# A nanobody against a Planobispora anti-sigma factor antagonist

The target was an anti-sigma factor antagonist from Planobispora, or possibly one domain of it. Its site combined a helical stretch, carrying acidic and hydrophobic side chains and ending in arginine, with a strand and loop near the N-terminus. All structures and outcomes here were computed, so they are presumably reasonable guesses rather than measurements.

Target sequence: MNLRFNVRARTDRVVVDVAGEIDTETALDLQDFLLTVVEQRGPRLVVKLSQVTFMDFTGIAALLHVRTATRFRGGDLAIIAPSRPIQLLLRAACVDQVFTLLSSDRGAIPAG

Starting nanobody: EVQLVESGGGLVQAGGSLRLSCVASGITVSSIYGAWYRQPPGNERDWVATILNENTLYADSVKGRFTVSRDNAKNTLYLQMNSLEPEDTATYYCWDRLRNIWGQGTLVTVSS

In silico complex, binder last:
């Protein structure tokens, strides 16, 4: 099942909404699409995982690779709204403090 | 052996349309993370558009005028270029990002 992406520009960052399952068959699609966004829209990237229904370690590897690219270009990669199972996966992989995690562990997104 | 061959370039009047083709061999086009780049005379290659499955992304300069698509039956990526302007004059290349394979390019010249 293919991943779906929605790219939203903000003043100082780009938000990419991801939907579907991130596994060995789709992790490279994730990596390469996000790298294209970093290259063409800028290195301050927010990846919203609220519609990601599954992720394994290949997804973590893809996100880490993209994060390296963002930081090389002077930006960063933040993860927003990972589901509870994905939060646990990040902790099990010892990368929960490597990524900036927004709103999923700290409640609702602040009013604006 | 994996190869990409572009065709469909030529001379066109401003305001006209062209459709470029990129025929893949040695791989199925459905597996291609494809992009179109262009190189204006005397300049570096510029990104034009990307297609990954159902996901597309366009450079701001071509958004609304160019459409990238895929025809699996013909094993071909397309770039439909409408409302062409003299600034679109360039050699156009297709690229498989995953395999880092470029086509040989096809020249588009837009006359005023």
């Amino acid at each position: 099942m293919n991943l779906r992406f929605n790219v939203r520009a903000r003043t100082d960052r780009v938000v990419v909404d991801v939907a579907g399952e991130i596994d060995t068959e789709t992790a490279l699609d994730l990596q390469d699409f996000l790298l294209t966004v970093v290259e063409q829209r800028g290195p301050r990237l927010v990846v919203k995982l609220s519609q990601v229904t599954f992720m394994d370690f290949t997804g973590i590897a893809a996100l880490l690779h993209v994060r390296t690219a963002t930081r090389f270009r002077g930006g960063d990669l933040a993860i927003i709204a990972p589901s509870r199972p994905i939060q646990l996966l990040l902790r099990a992989a010892c990368v929960d403090q490597v990524f900036t995690l927004l709103s999923s562990d700290r409640g609702a997104i602040p009013a604006g | 052996e994996v190869q990409l061959v572009e065709s469909g370039g030529g001379l066109v009047q401003a305001g006209g349309s062209l459709r470029l083709s990129c025929v893949a061999s040695g791989i199925t086009v459905s597996s291609i993370y494809g992009a179109w780049y262009r190189q204006p005379p005397g300049n570096e290659r510029d990104w034009v558009a990307t297609i990954l499955n159902e996901n597309t992304l366009y450079a701001d300069s071509v958004k609304g005028r160019f459409t990238v698509s895929r025809d699996n039956a013909k094993n071909t990526l397309y770039l439909q270029m409408n409302s062409l302007e003299p600034e679109d004059t360039a050699t156009y290349y297709c690229w498989d990002r995953l395999r880092n394979i470029w086509g040989q390019g096809t020249l588009v010249t837009v006359s005023s």

Numbering is sequential along each chain rather than by an antibody scheme. Every replacement was made in the binder's working design, the best sequence up to that point.

## The CDR loops along the helix and strand

The binder bearing L52D, E54D and L98K was predicted to underperform the starting design. No reliable pose emerged. Its Leu52 had rested against the target's Asp29 and Phe33, while Glu54 and Leu98 only grazed the target. An aspartate at 52 could both repel Asp29 and cover Phe33 poorly, though the replacements were not tested separately.

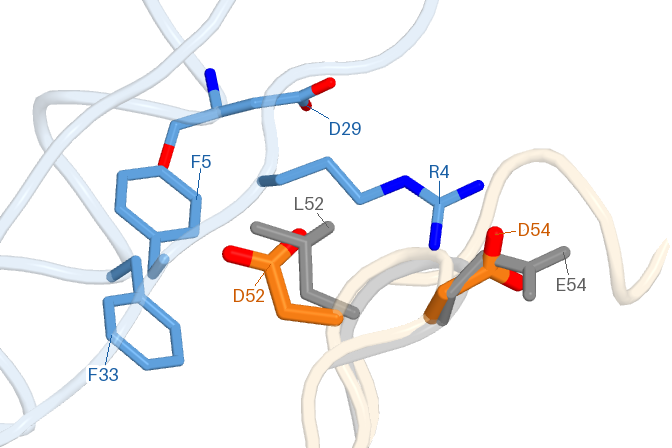
L52D and E54D overlaid on the earlier pose near target Arg4, Phe5, Asp29 and Phe33, with old side chains gray, new ones orange and target residues blue. Here and below, any dashes link polar atoms that lie close in one sampled model; some don't hold up in repeat predictions, and the text doesn't count them.

The Y33N, L98F mutant was compared next, and its predicted binding was judged better. The binder's Tyr33 had lain against target Asp32 and Phe33, hydrogen bonding to Thr36 and the Asp32 backbone; Asn33 merely brushed these residues. Phe98, however, settled against Asp32, which leucine had scarcely reached. That contact may have helped, or the tyrosine may have fitted awkwardly. Both replacements entered the working design.

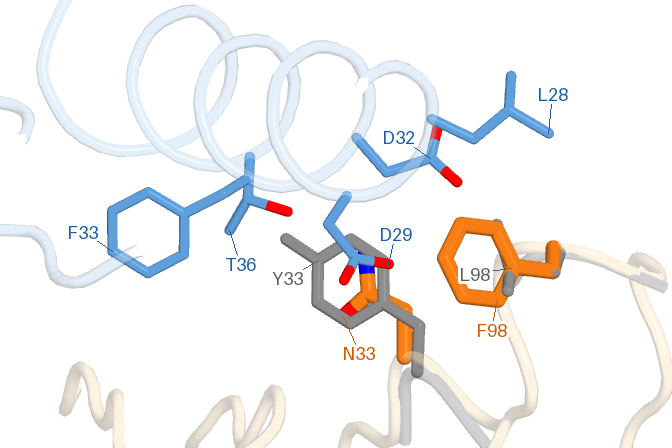
Y33N and L98F beside target Leu28, Asp29, Asp32, Phe33 and Thr36.

N55F with L57F gave what was probably a much worse binder, with no dependable pose. The binder's Asn55 had hydrogen bonded to the backbone of target Leu3 and Phe5, and Leu57 had leaned on Val7. A phenylalanine side chain cannot make such hydrogen bonds, and the added rings may have crowded the strand.

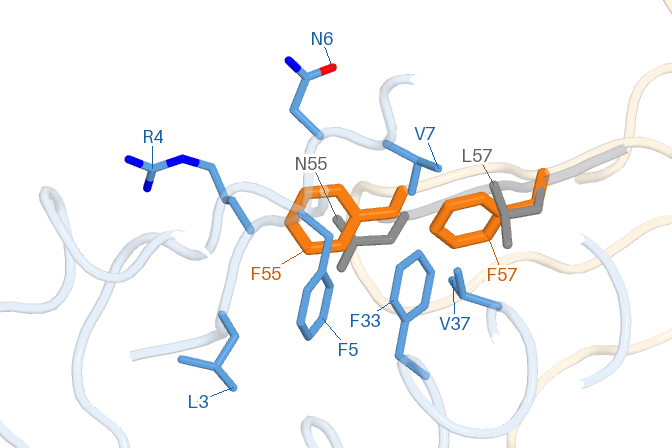
N55F and L57F overlaid on the earlier pose, along target Leu3 to Val7 and near Phe33.

## Charged residues along the helix

The binder bearing R97A was predicted to fall far below the working design and could not be placed with confidence. Alanine removed the salt bridge from the binder's Arg97 to target Glu39. As this was the only replacement, the arginine appeared to be an anchor.

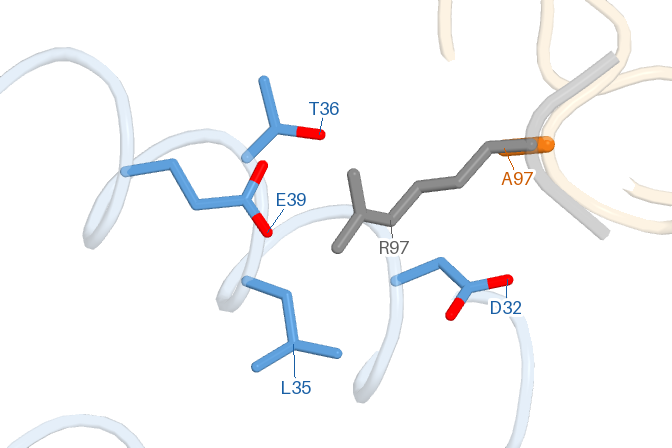
R97A overlaid on the earlier pose near target Asp32, Leu35, Thr36 and Glu39.

For the N53R mutant, predicted binding was judged better. The binder's Arg53 kept asparagine's contact with target Asn2 and turned a hydrogen bond to Asp29 into a salt bridge. The charge pairing apparently outweighed a loss of packing between binder Phe98 and target Asp32, and Arg53 was carried forward.

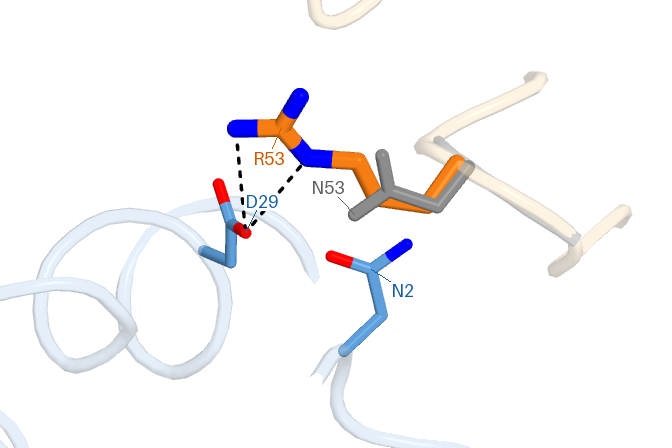
N53R with target Asn2 and Asp29.

Y58K produced what was probably a much worse binder. The binder's backbone at 58 still hydrogen bonded to target Arg41, and Phe98 even regained its packing against target Asp32, so the contacts did not explain the drop. A positive charge near Arg41 may have been unwelcome, or the tyrosine may have supported the nanobody's own structure.

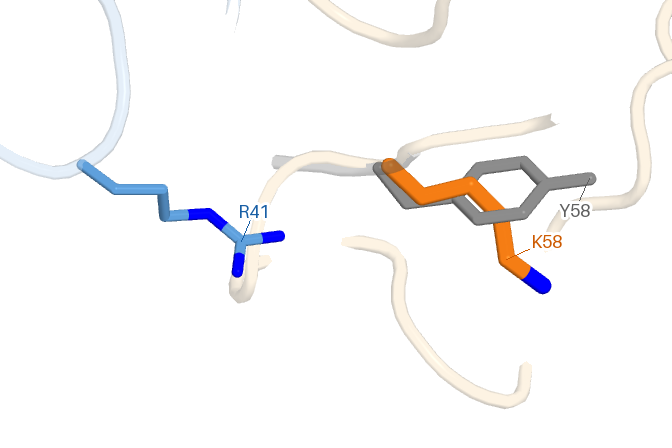
Y58K next to target Arg41.

The binder bearing N33Q, R53G and F98R was predicted to outperform the working design. Its longer Gln33 reached target Thr36 and the backbone of Asp32 and Phe33 with hydrogen bonds. Gly53 gave up the Asp29 salt bridge, and binder Glu54 lost its hydrogen bond to target Asn2. The binder's Arg98, though, paired with both Asp29 and Asp32 while lying against Leu28. Positive charge had in effect moved from CDR2 to CDR3, and all three replacements were kept.

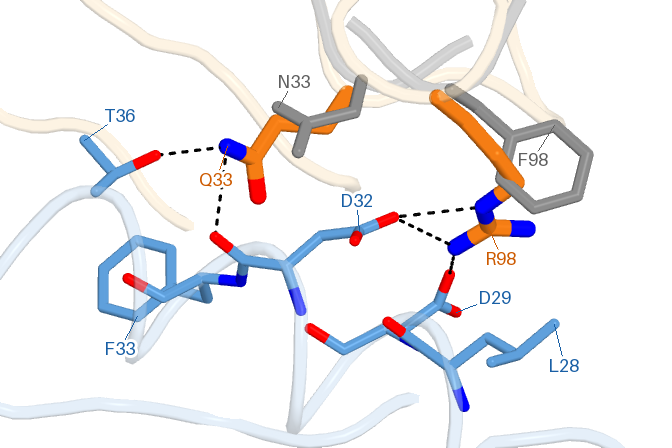
N33Q and F98R facing target Leu28, Asp29, Asp32, Phe33 and Thr36.

## Around target Thr36 and the aspartates

The T50Q, N55M mutant was judged far worse in predicted binding and had no convincing pose. The binder's compact Thr50 had sat against target Thr36, where glutamine may have been too long. Methionine, like phenylalanine earlier, lacked the amide with which binder Asn55 could engage the target backbone. Either replacement might have been responsible.

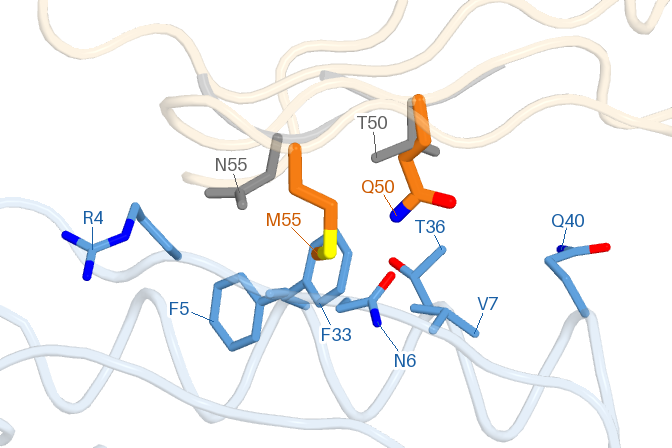
T50Q and N55M overlaid on the earlier pose near target Phe5, Phe33, Thr36 and Gln40.

T50Y with R98K likewise gave a probably much worse binder whose position was uncertain. Tyrosine put a large ring where binder Thr50 had met target Thr36. Lysine preserved the charge at 98 but lacked the broad guanidinium group suited to spanning target Asp29 and Asp32. The pairing left open whether lysine alone would have been tolerated.

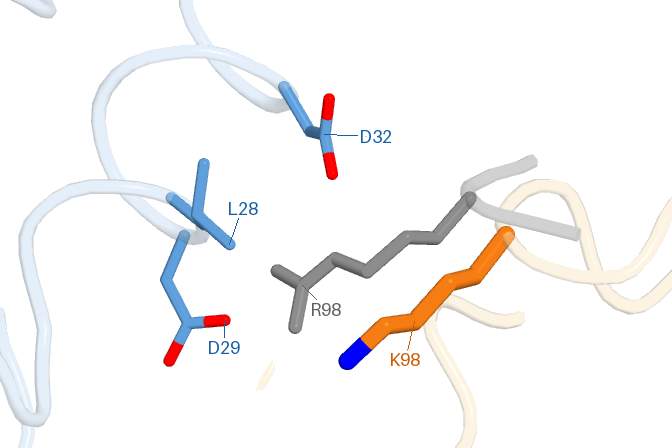
R98K with target Leu28, Asp29 and Asp32.

The binder bearing Q33K, R97Q and R98V was predicted to trail the working design by a wide margin, again without a trustworthy pose. It gave up both CDR3 arginines, which had paired with target Asp29, Asp32 and Glu39, along with the hydrogen-bonding amide of its Gln33. A new lysine at 33 apparently could not compensate.

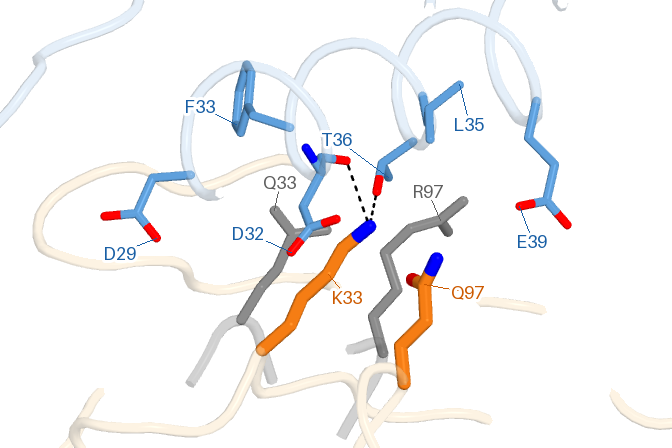
Q33K and R97Q near target Asp29, Asp32, Phe33, Leu35, Thr36 and Glu39.

For the R98F mutant, predicted binding was judged far worse. The binder's Phe98 still touched target Leu28, but the salt bridges to Asp29 and Asp32 were gone. Phenylalanine had served in earlier working designs, when Asn53 or Arg53 engaged Asp29; with Gly53, that aspartate presumably depended on Arg98. This single replacement suggested that Leu28 packing was not enough.

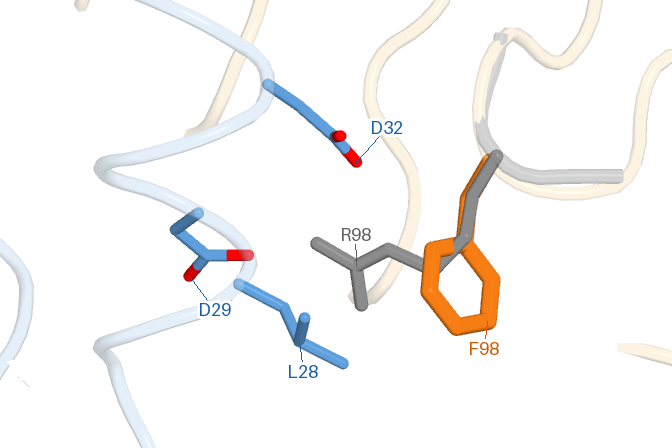
R98F against target Leu28, Asp29 and Asp32.

## CDR2 over target Phe33 and Val7

L52G with Y58W gave a probably worse binder. Removing the binder's Leu52 side chain left only glancing contact with target Phe5 and Phe33, while Trp58 kept the backbone hydrogen bond to Arg41. Nearby, binder Glu54 gained a backbone hydrogen bond to target Leu3 as Asn55 lost its own. Poorer coverage of target Phe33 was a plausible cost, though tryptophan may have contributed.

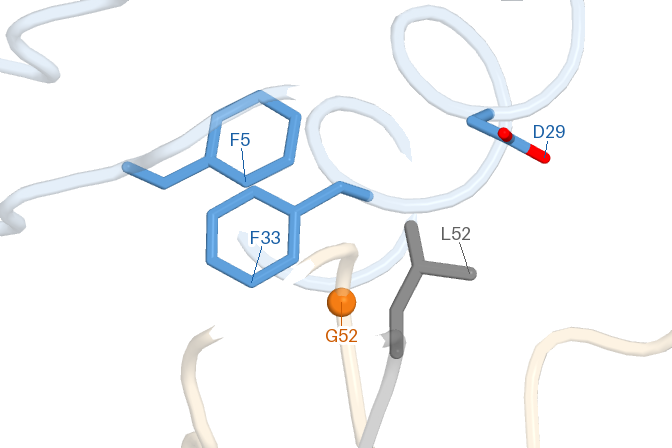
L52G near target Phe5, Asp29 and Phe33.

The binder bearing L57N and R97I was predicted to do far worse than the working design, and no pose was credible. Polar asparagine replaced the leucine that had packed against target Val7 and Arg41, and isoleucine could not pair with Glu39. Given R97A, losing the arginine may have been sufficient, so the role of binder Leu57 remained uncertain.

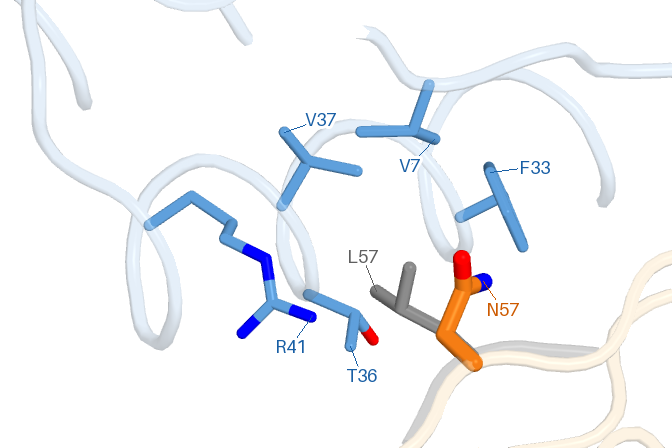
L57N overlaid on the earlier pose near target Val7, Phe33, Val37 and Arg41.

The L52F, Y58S mutant was also judged far worse in predicted binding. Its Phe52 spread over target Asp32, Phe33 and Thr36, while binder Gln33 and Thr50 lost their hold on Thr36, as though the ring had displaced them. Ser58 retained the backbone hydrogen bond to target Arg41, but since Y58K alone had been costly, losing tyrosine could also have mattered.

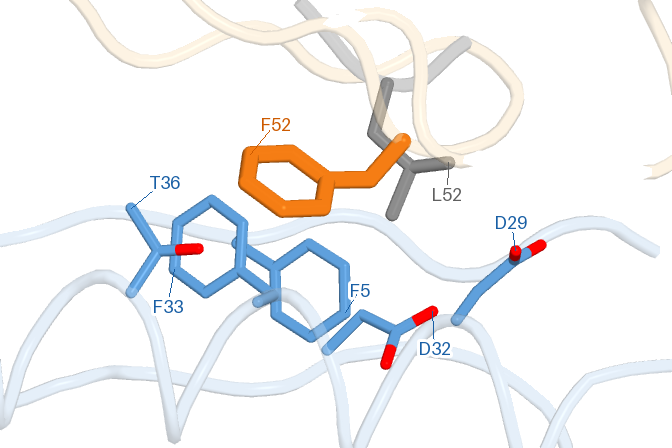
L52F among target Phe5, Asp29, Asp32, Phe33 and Thr36.

## The loops facing target Asp29 and Asp32

Q33M with G53R gave a probably better binder. Its Met33 lay against target Asp32 without glutamine's hydrogen bonds. Arg53 restored the Asn2 contact and the Asp29 salt bridge, now alongside Arg98, and binder Asp60 paired with target Arg41, although some packing elsewhere lapsed. The earlier N53R result made arginine a likely contributor, while methionine's share was unknown. Both joined the working design.

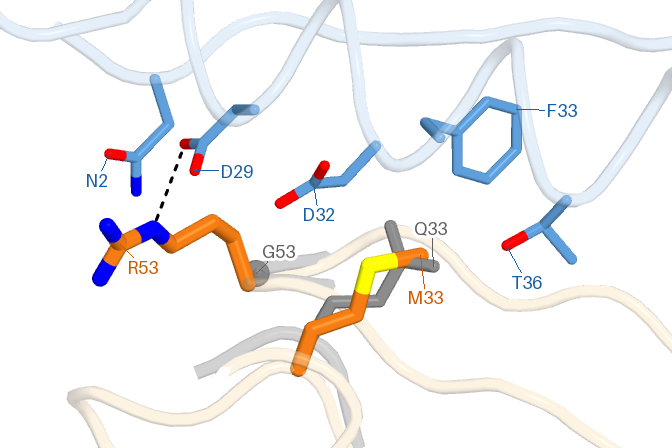
Q33M and G53R with target Asn2, Asp29, Asp32, Phe33 and Thr36.

The binder bearing R97H and R98Y was predicted to underperform the working design. Its His97 touched target Asp32 but left Glu39 unpaired. Tyr98 packed against target Leu28 and Asp32 and hydrogen bonded to Asp29, while binder Thr50 lost contact with target Thr36. These largely neutral contacts seemed a poor exchange for the CDR3 salt bridges.

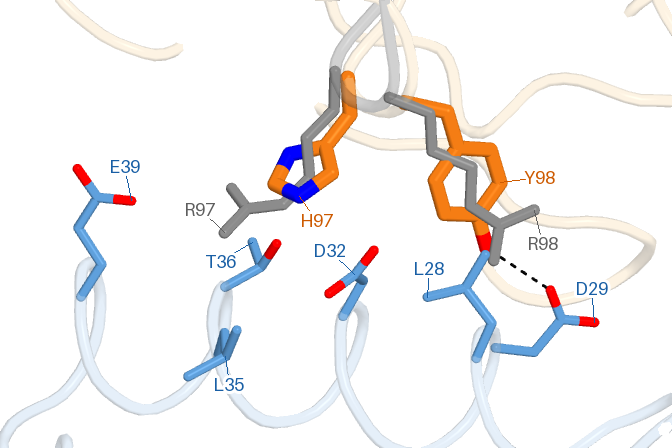
R97H and R98Y along target Leu28, Asp29, Asp32, Leu35, Thr36 and Glu39.

## What the target wants from a binder

The best design was the one that took up Q33M and G53R. It differed from the start by Y33M, N53R and L98R, had a confidently modelled interface, and was predicted to bind far better.

Final nanobody: EVQLVESGGGLVQAGGSLRLSCVASGITVSSIMGAWYRQPPGNERDWVATILRENTLYADSVKGRFTVSRDNAKNTLYLQMNSLEPEDTATYYCWDRRRNIWGQGTLVTVSS

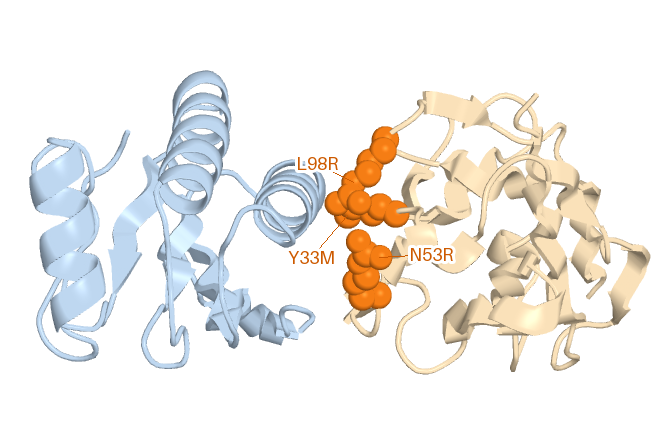
The whole final complex, with the target pale blue, the binder pale orange and side chains that differ from the start as orange spheres.

Above all, the predictions favored arginines facing the acidic helix: binder Arg97 for target Glu39, Arg98 for Asp29 and Asp32, and Arg53 for Asp29. Each was supported by a single replacement. Charge had to be well placed, however, since lysine at binder position 58 was disfavored and it was the binder's acidic Asp60 that met target Arg41.

Around these charges, the favored designs kept modest side chains: Thr50 against target Thr36, Leu52 over Phe33, Leu57 on Val7, and Asn55 bonded to the backbone of Leu3 and Phe5. That evidence was weaker, because these positions changed only in combinations. Binder position 33 accepted several neutral residues, and its hydrogen bonds appeared dispensable. The predictions argued against removing either CDR3 arginine or Tyr58 and, more tentatively, against enlarging position 50, replacing the amide at 55, or putting glycine, an acid or a ring at 52.